Side-chain swaps in a nanobody against a cullin neddylation domain-containing protein

The target, a cullin neddylation domain-containing protein from Peronosporaceae: MLTNCSPKVVKVATREVEEDRKMALQASIVRVLKTRRDILEPQLMIEVAEMLVSQFVPTATAIKQNVEILIQKEYLRRHESDPTRFLYAA

The starting nanobody, numbered sequentially along the chain: QVQLVESGGGLVQAGGSLRLSCVVSGSISSINYVGWYRQAPGKQRELVAAIFSSGSINYVDSVKGRFTISKDNAKKTVYLQMNSLKPEDTADYFCNLLILLGELASVWGQGTQVTVSS

Predicted structure:
Amino acid sequence: MLTNCSPKVVKVATREVEEDRKMALQASIVRVLKTRRDILEPQLMIEVAEMLVSQFVPTATAIKQNVEILIQKEYLRRHESDPTRFLYAA
Amino acid sequence: QVQLVESGGGLVQAGGSLRLSCVVSGSISSINYVGWYRQAPGKQRELVAAIFSSGSINYVDSVKGRFTISKDNAKKTVYLQMNSLKPEDTADYFCNLLILLGELASVWGQGTQVTVSS
């Protein structure tokens, strides 16, 4: 079912939840990269998800979107020869 | 379709032992993250023990030295050995698995009740 709650209540809760989740995702991604220094995307997704599992399970799309944000902020970068491999940059 | 079935719960006297099992069925390549959680009446679900994809193991302080989590990838089974059981260990125990099968998903079992009498 696409919507089970009133649009007004769902929209407010969704925005606050999405901001909290975005912050948690970014913090988790950076923490994994600080520890690993070098990691492939599938393993990064699993390790980020396991850090968050008690709160929520992130989608692969959400992880990829926040990885892109963090690359733009120069916390990590893609490997020159393998775009699915990430390196800690800070 | 991945399913988890917990078993091994029951009634046991304080000081006793129980071994919980969580059998994983369905299309899955490997067990990465696996956790045992518990929920006592009126309380929020809490992590008891976890095996992380790194191989690291973590326990909540109240069970350290008494509980042991393990897994058998060949049998697709996760275990929680519970020794020196106390009345405060009384709860529903749930197995939790993270999978990456095209998409990330968290899978839960239905739980198994552990009751520790004094």
């Amino acid at each position: 079912m696409l919507t089970n709650c009133s649009p007004k209540v769902v929209k407010v809760a969704t925005r606050e939840v999405e901001e909290d989740r975005k912050m948690a995702l970014q913090a988790s991604i950076v923490r994994v990269l600080k520890t690993r220094r070098d990691i492939l995307e599938p393993q990064l997704m699993i390790e980020v998800a396991e850090m968050l599992v008690s709160q929520f399970v992130p989608t692969a799309t959400a992880i990829k979107q926040n990885v892109e944000i963090l690359i733009q902020k120069e916390y990590l970068r893609r490997h020159e020869s393998d775009p699915t491999r990430f390196l800690y940059a800070a | 379709q991945v399913q988890l079935v917990e078993s091994g719960g029951g009634l046991v006297q304080a000081g006793g032992s129980l071994r919980l099992s969580c059998v994983v069925s369905g299309s899955i390549s490997s067990i990465n993250y696996v956790g045992w959680y518990r929920q006592a009446p009126g309380k929020q679900r809490e992590l008891v023990a976890a095996i992380f994809s790194s191989g690291s193991i973590n326990y909540v302080d109240s069970v350290k030295g008494r509980f042991t989590i393990s897994k058998d990838n060949a049998k697709k089974t996760v275990y929680l050995q519970m020794n020196s059981l106390k009345p405060e260990d009384t709860a529903d125990y749930f197995c939790n698995l993270l999978i990456l099968l095209g998409e990330l998903a968290s899978v839960w079992g239905q739980g198994t009740q552990v009751t520790v009498s004094s």

All structures and binding effects here are computed predictions, not measurements.

I wonder if you could explain how L98R+A105G affects recognition of the target. Predicted recognition suffers badly against the starting design, which remains the reference. The binder's Leu98, in CDR3, rests on target Ala49 and Glu50, while its Ala105 grazes target Val57. The variant has no reliable pose, but a charged arginine may suit that partly nonpolar patch poorly.

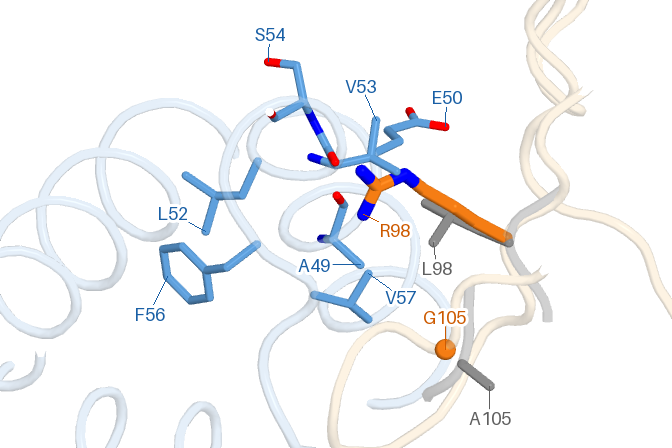
L98R+A105G overlaid on the reference pose near target Ala49, Glu50 and Val57, with old side chains gray, new ones orange and target residues blue. Throughout, dashed lines are the polar contacts of just the one model drawn; the text counts only contacts that most of the models share.

Hey, Y33R+E103V: good idea or bad idea for binding? Bad idea; predicted binding drops sharply. The binder's Tyr33, in CDR1, lies against target Glu50 and Val53, and its Glu103, in CDR3, hydrogen-bonds to the backbone of target Ala60. No clear pose emerges. Valine's side chain cannot make that bond, though either swap could be responsible.

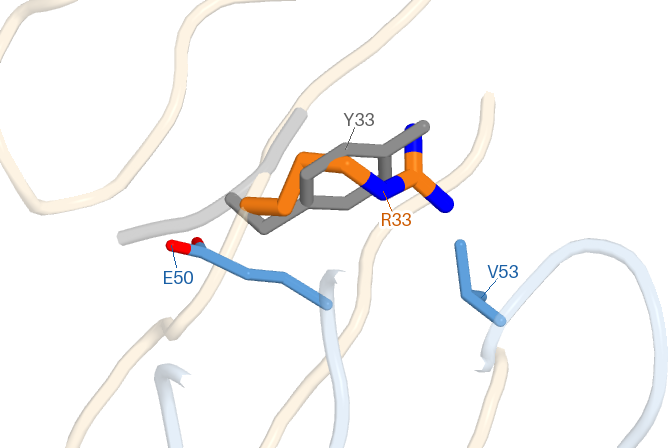
Y33R overlaid on the reference pose beside target Glu50 and Val53.

Is F52K+E103D+S106R likely to make the binder stickier? No, it is predicted to be about unchanged, so the reference stays. In CDR2, Lys52 only brushes target Glu50, where phenylalanine packed. The shorter Asp103 keeps the bond to target Ala60 but leaves Thr59. Arg106 keeps serine's contact with target Val57, adding packing and a backbone hydrogen bond at Val53. Gains and losses may cancel.

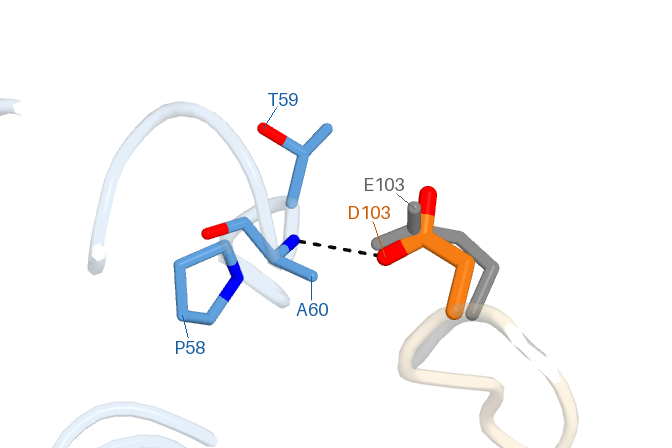
E103D beside target Pro58, Thr59 and Ala60.

How would you describe the impact of N32E+Y33R on binding? Strongly negative, the prediction says, with no dependable pose. The binder's Asn32 sits against target Ile46, next to Tyr33 in CDR1. Glutamate may be unwelcome beside that nonpolar side chain and the target's acidic Glu47 and Glu50.

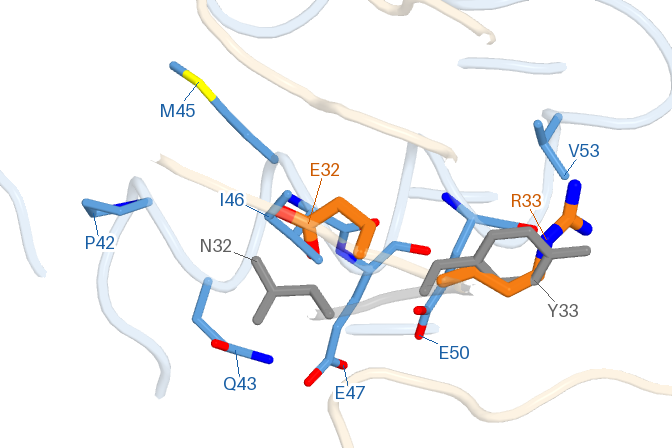
N32E+Y33R overlaid on the reference pose near target Ile46, Glu47 and Glu50.

Could you help me understand what F52L+L98F does to recognition? Predicted recognition suffers. Leu52 still meets target Glu50, while Phe98 keeps target Ala49 and trades Glu50 for Val53 and Val57. The binder shifts, making new contacts that include a salt bridge from its Glu103 to target Lys64, but its Leu100 leaves target Pro42 and its Leu104 leaves target Ala49. The bulkier ring may displace CDR3.

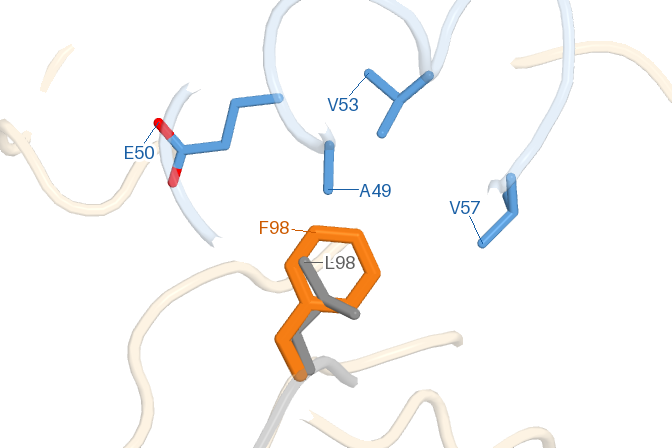
L98F near target Ala49, Glu50, Val53 and Val57, with the old binder overlaid on the new pose.

Y33M+S54Q: good idea or bad? Bad idea; computed binding falls steeply. Methionine replaces the binder's ring against target Glu50 and Val53, and glutamine lengthens a CDR2 residue that hardly reaches target Arg36. With the new pose uncertain, the contacts cannot say which matters.

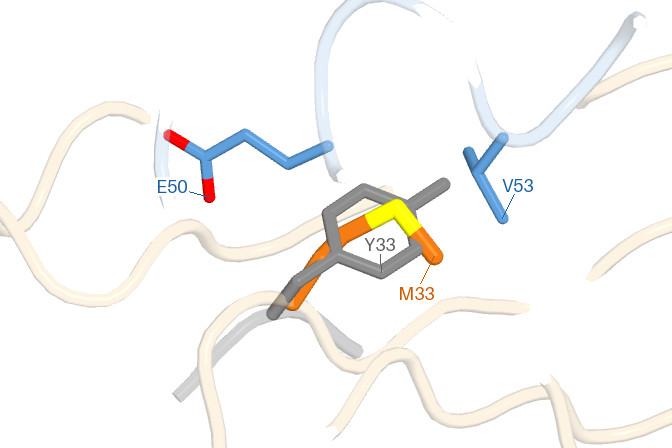
Y33M overlaid on the reference pose beside target Glu50 and Val53.

Is F52R+S54T+A105P likely to make the binder stickier? No, it is expected to be far less sticky, and its placement is unresolved. The binder's Phe52 packs against target Glu50, while its Ser54 and Ala105 only skim the target. Proline restricts the backbone and might distort CDR3.

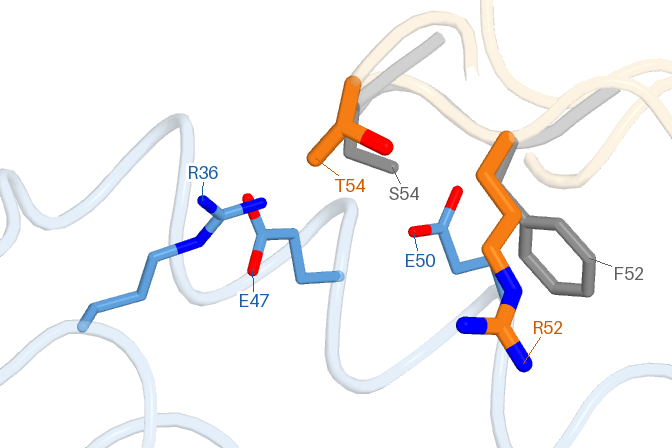
F52R+S54T overlaid on the reference pose near target Arg36, Glu47 and Glu50.

What is the impact of L104W+A105R? Very negative, most likely, with no convincing modelled pose. The binder's Leu104 nestles among target Met45, Ala49 and Pro58. Tryptophan may be too large for this nonpolar spot, and Arg105 would bring a charge near target Val57.

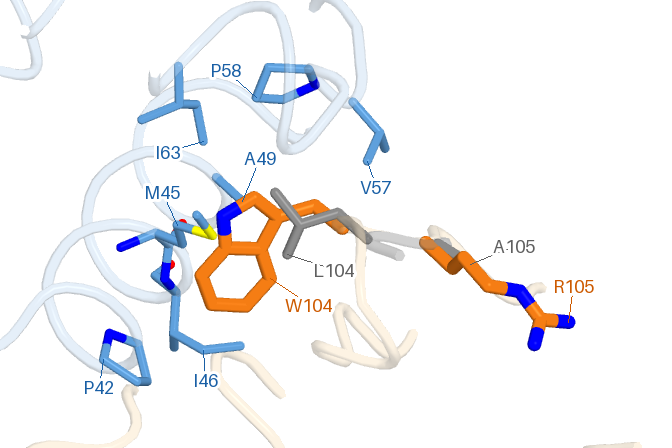
L104W+A105R overlaid on the reference pose near target Met45, Ala49, Val57 and Pro58.

I wonder how N32Q+L98F affects recognition. Predicted recognition suffers greatly, and no trustworthy pose is found. Both swaps enlarge binder residues that lie against one target helix, Asn32 on Ile46 and Leu98 on Ala49 and Glu50. Crowding is a plausible explanation, consistent with the earlier Phe98 variant.

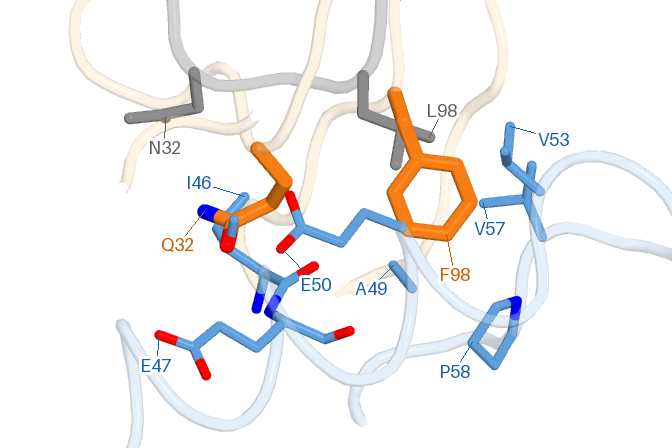
N32Q+L98F overlaid on the reference pose near target Ile46, Ala49 and Glu50.

Hey, N32Y+Y33K+L100F: good idea or bad? Bad idea; expected binding plunges. The binder's Leu100 covers target Pro42 and Ile46, and its Asn32 also touches Ile46. Rings at both positions could crowd each other, while Lys33 gives up tyrosine's broad face. Without a firm pose, this remains conjecture.

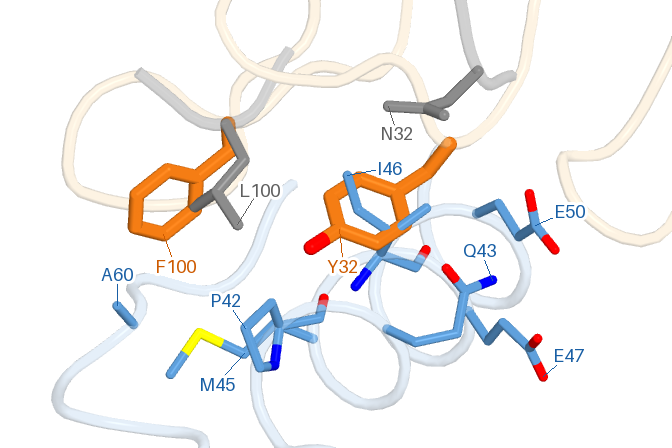
N32Y+L100F overlaid on the reference pose near target Pro42 and Ile46.

Would S53G+E103R+L104I make the binder stickier? No, much less sticky by prediction, with no settled pose. Glycine removes the binder hydroxyl that bonds to target Glu50. Arginine reverses the charge of the residue bonded to target Ala60, and isoleucine reshapes the one beside target Met45. Losing those polar contacts may be the cost.

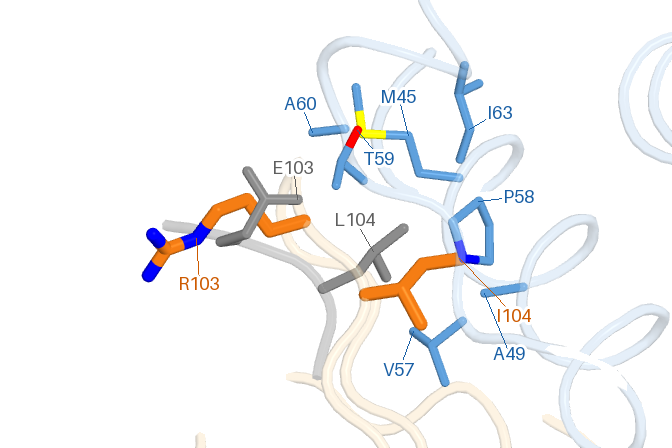
E103R+L104I overlaid on the reference pose near target Met45, Ala49, Pro58 and Ala60.

How would you describe the impact of N32I+L100R? Heavily negative in the model, which cannot place the variant reliably. Both binder positions contact target Ile46. Arg100 would put a charge where leucine covers it and Pro42, and the branched Ile32 may fit differently from asparagine.

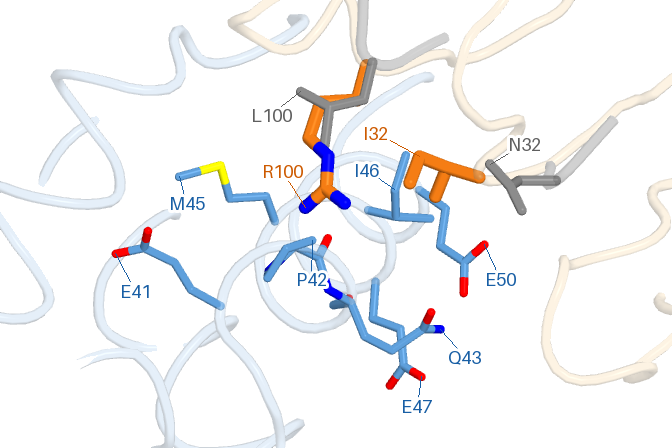
N32I+L100R overlaid on the reference pose near target Pro42 and Ile46.

Can you explain what Y33D+L100F does to recognition? Predicted recognition suffers severely, and the pose is indeterminate. Asp33 would bring an acid toward target Glu50, inviting repulsion, and Phe100 may be too bulky for leucine's place on target Pro42 and Ile46.

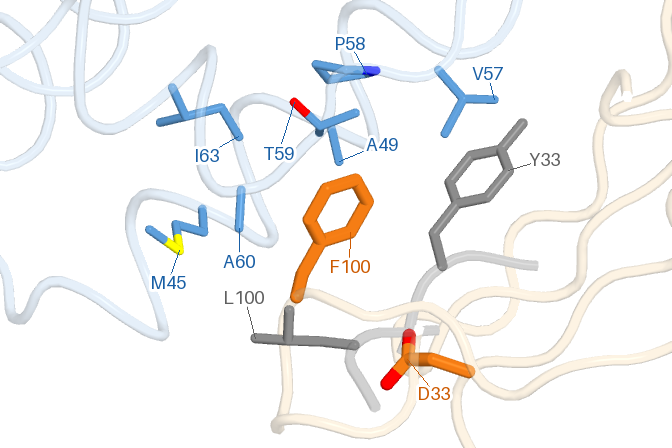
Y33D+L100F with target Met45, Ala49, Val57 and Pro58.

Y33R+L104I: good idea or bad for binding? Good idea; predicted affinity rises, and this becomes the reference. Arg33 leaves target Val53, packs against Ile46 and forms a salt bridge with Glu50. Ile104 keeps target Ala49 and Pro58 and exchanges Met45 for Val57. The binder's framework Tyr37 and Leu47 also engage target Glu50, while its Ser53 loses its bonds there. Charge pairing and nonpolar fit plausibly help. Both swaps appeared in poorer variants, so their partners seem to matter.

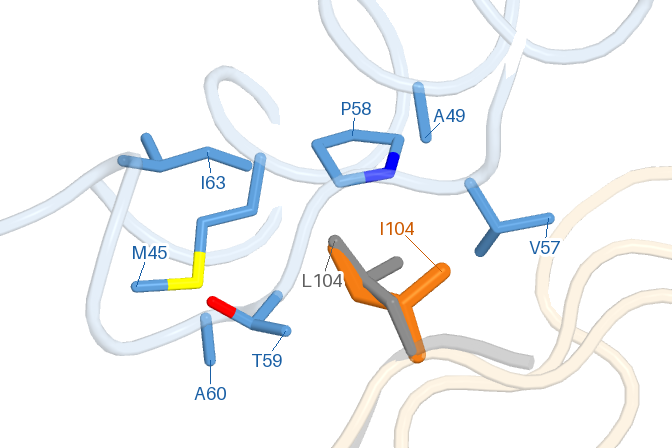
L104I among target Met45, Ala49, Val57 and Pro58.

Is A50K+S106Y likely to make the binder stickier? No, it is predicted to be far less sticky than the new reference, with no credible pose. The binder's Ala50 just grazes target Glu50, and its Ser106 skims target Val53 and Val57. Lysine offers a complementary charge, but these larger side chains may not fit.

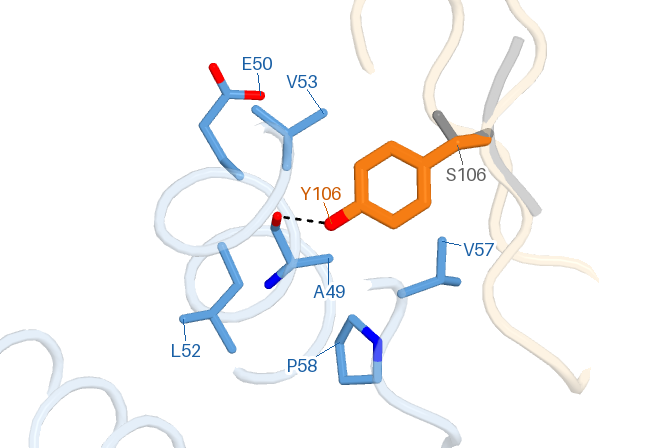
S106Y near target Val53 and Val57.

What is the impact of F52K+E103D? Positive, the prediction says, and both swaps carry forward into the reference. Lys52 gives up phenylalanine's packing on target Ile46 and Glu47 and lightly touches Glu50, while Asp103 preserves the bond to target Ala60. The pose shifts: the binder's Tyr37 and Leu47 lose their contacts, its Ile31 and Ser53 reach target Ile46, and Ser53 hydrogen-bonds to target Gln43. This reseating may explain the gain. The pair was neutral earlier, alongside S106R on the starting design.

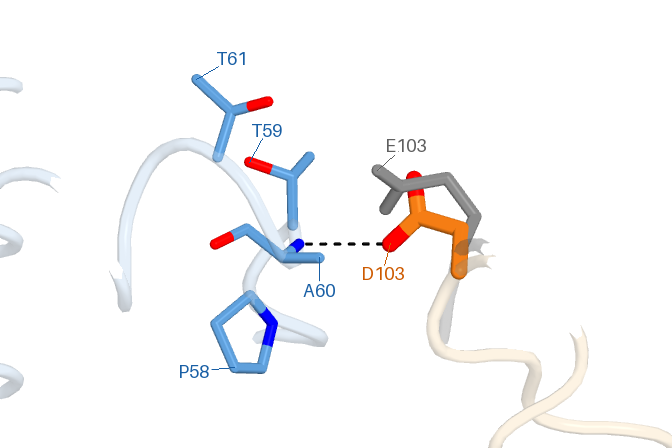
E103D beside target Pro58, Thr59, Ala60 and Thr61.

I wonder how S53P+L98G+I99Y affects recognition. Predicted recognition suffers badly, leaving no clear pose. The binder's Ser53 now bonds to target Gln43 and Glu50, and proline has neither its hydroxyl nor its backbone NH. Glycine removes Leu98's packing on target Ile46, Ala49 and Glu50, while tyrosine enlarges a residue that scarcely meets Ile46. Either loss could be costly.

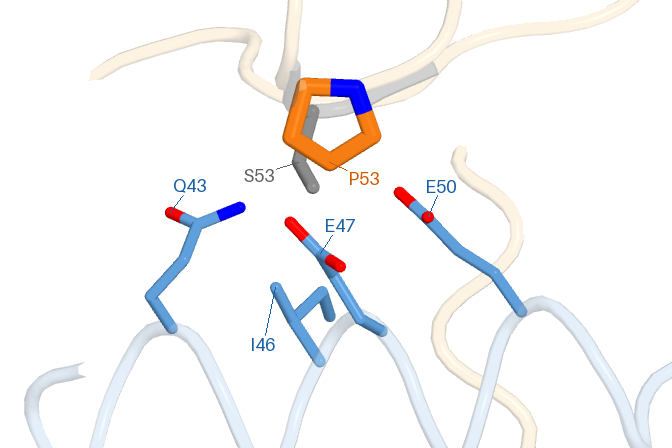
S53P overlaid on the reference pose near target Gln43, Ile46 and Glu50.

Hey, L98Q+G102D: good idea or bad? Bad idea; modelled binding drops sharply and the pose is uncertain. Gln98 would put a polar group against target Ile46 and Ala49. Asp102 replaces a glycine at the edge of target Ala60, possibly costing CDR3 useful flexibility.

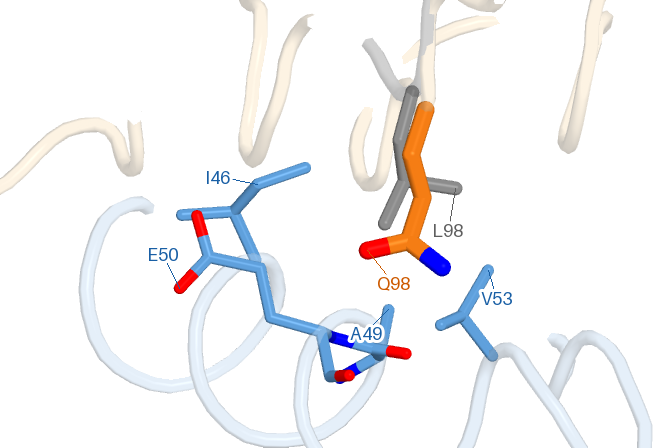
L98Q overlaid on the reference pose near target Ile46, Ala49, Glu50 and Val53.

Is I31L+S54T+I57L likely to make the binder stickier? Yes, it is predicted to be stickier, and all three swaps are kept. In CDR1, Leu31 packs on target Pro42 and Gln43, where isoleucine met Ile46, and the binder's Leu100 gains target Met45. Thr54 only brushes target Arg36, Gln43 and Glu47, and position 57 makes no lasting contact before or after. Better coverage of that helix end may help, though no swap is isolated.

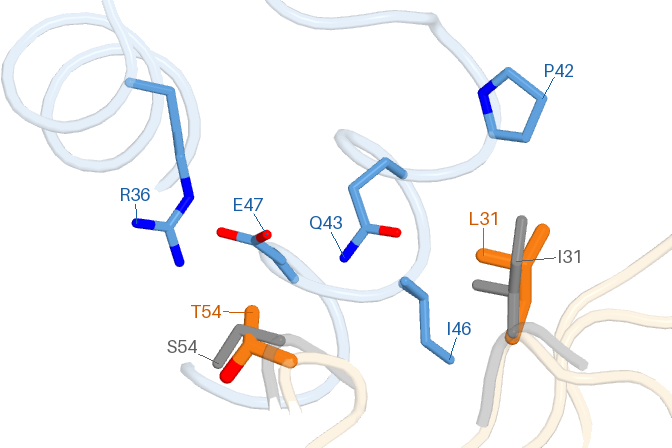
I31L+S54T near target Arg36, Pro42, Gln43, Ile46 and Glu47.

The best design overall combines I31L+Y33R+F52K+S54T+I57L+E103D+L104I and is predicted to bind far better than the start, with a confidently modelled interface: QVQLVESGGGLVQAGGSLRLSCVVSGSISSLNRVGWYRQAPGKQRELVAAIKSTGSLNYVDSVKGRFTISKDNAKKTVYLQMNSLKPEDTADYFCNLLILLGDIASVWGQGTQVTVSS

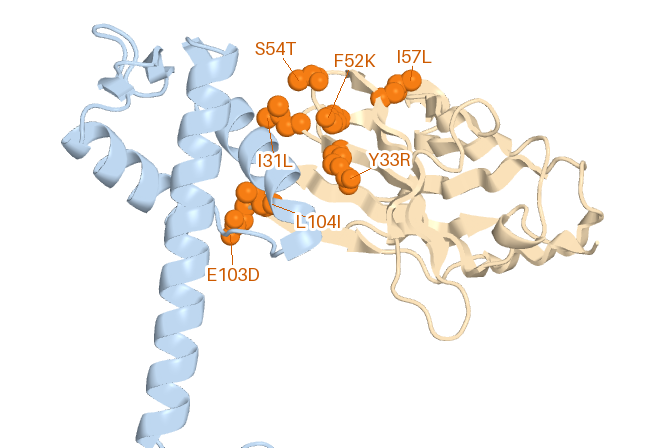
The final complex, with the target pale blue, the binder pale orange and changed side chains as orange spheres.

So what does this target want from a binder? The predictions favor medium-sized aliphatic side chains on its nonpolar surface: binder Leu98 on target Ile46, Ala49, Glu50 and Val53, Leu100 on Pro42 and Met45, Ile104 on Met45, Ala49, Val57 and Pro58, and Leu31 on Pro42 and Gln43. They also favor binder Arg33 against target Glu50, Ser53 hydrogen-bonding to target Gln43 and Glu50, and an acidic residue at 103 bonding to the backbone of target Ala60.

They disfavor rings or arginine at binder positions 98 and 100, glycine or glutamine at 98, tryptophan at 104 and an acid at 33. Every variant replacing the binder's Asn32, Ser53 or Ala105 also fares poorly. Because the swaps always come in groups, these preferences are inferences from combinations.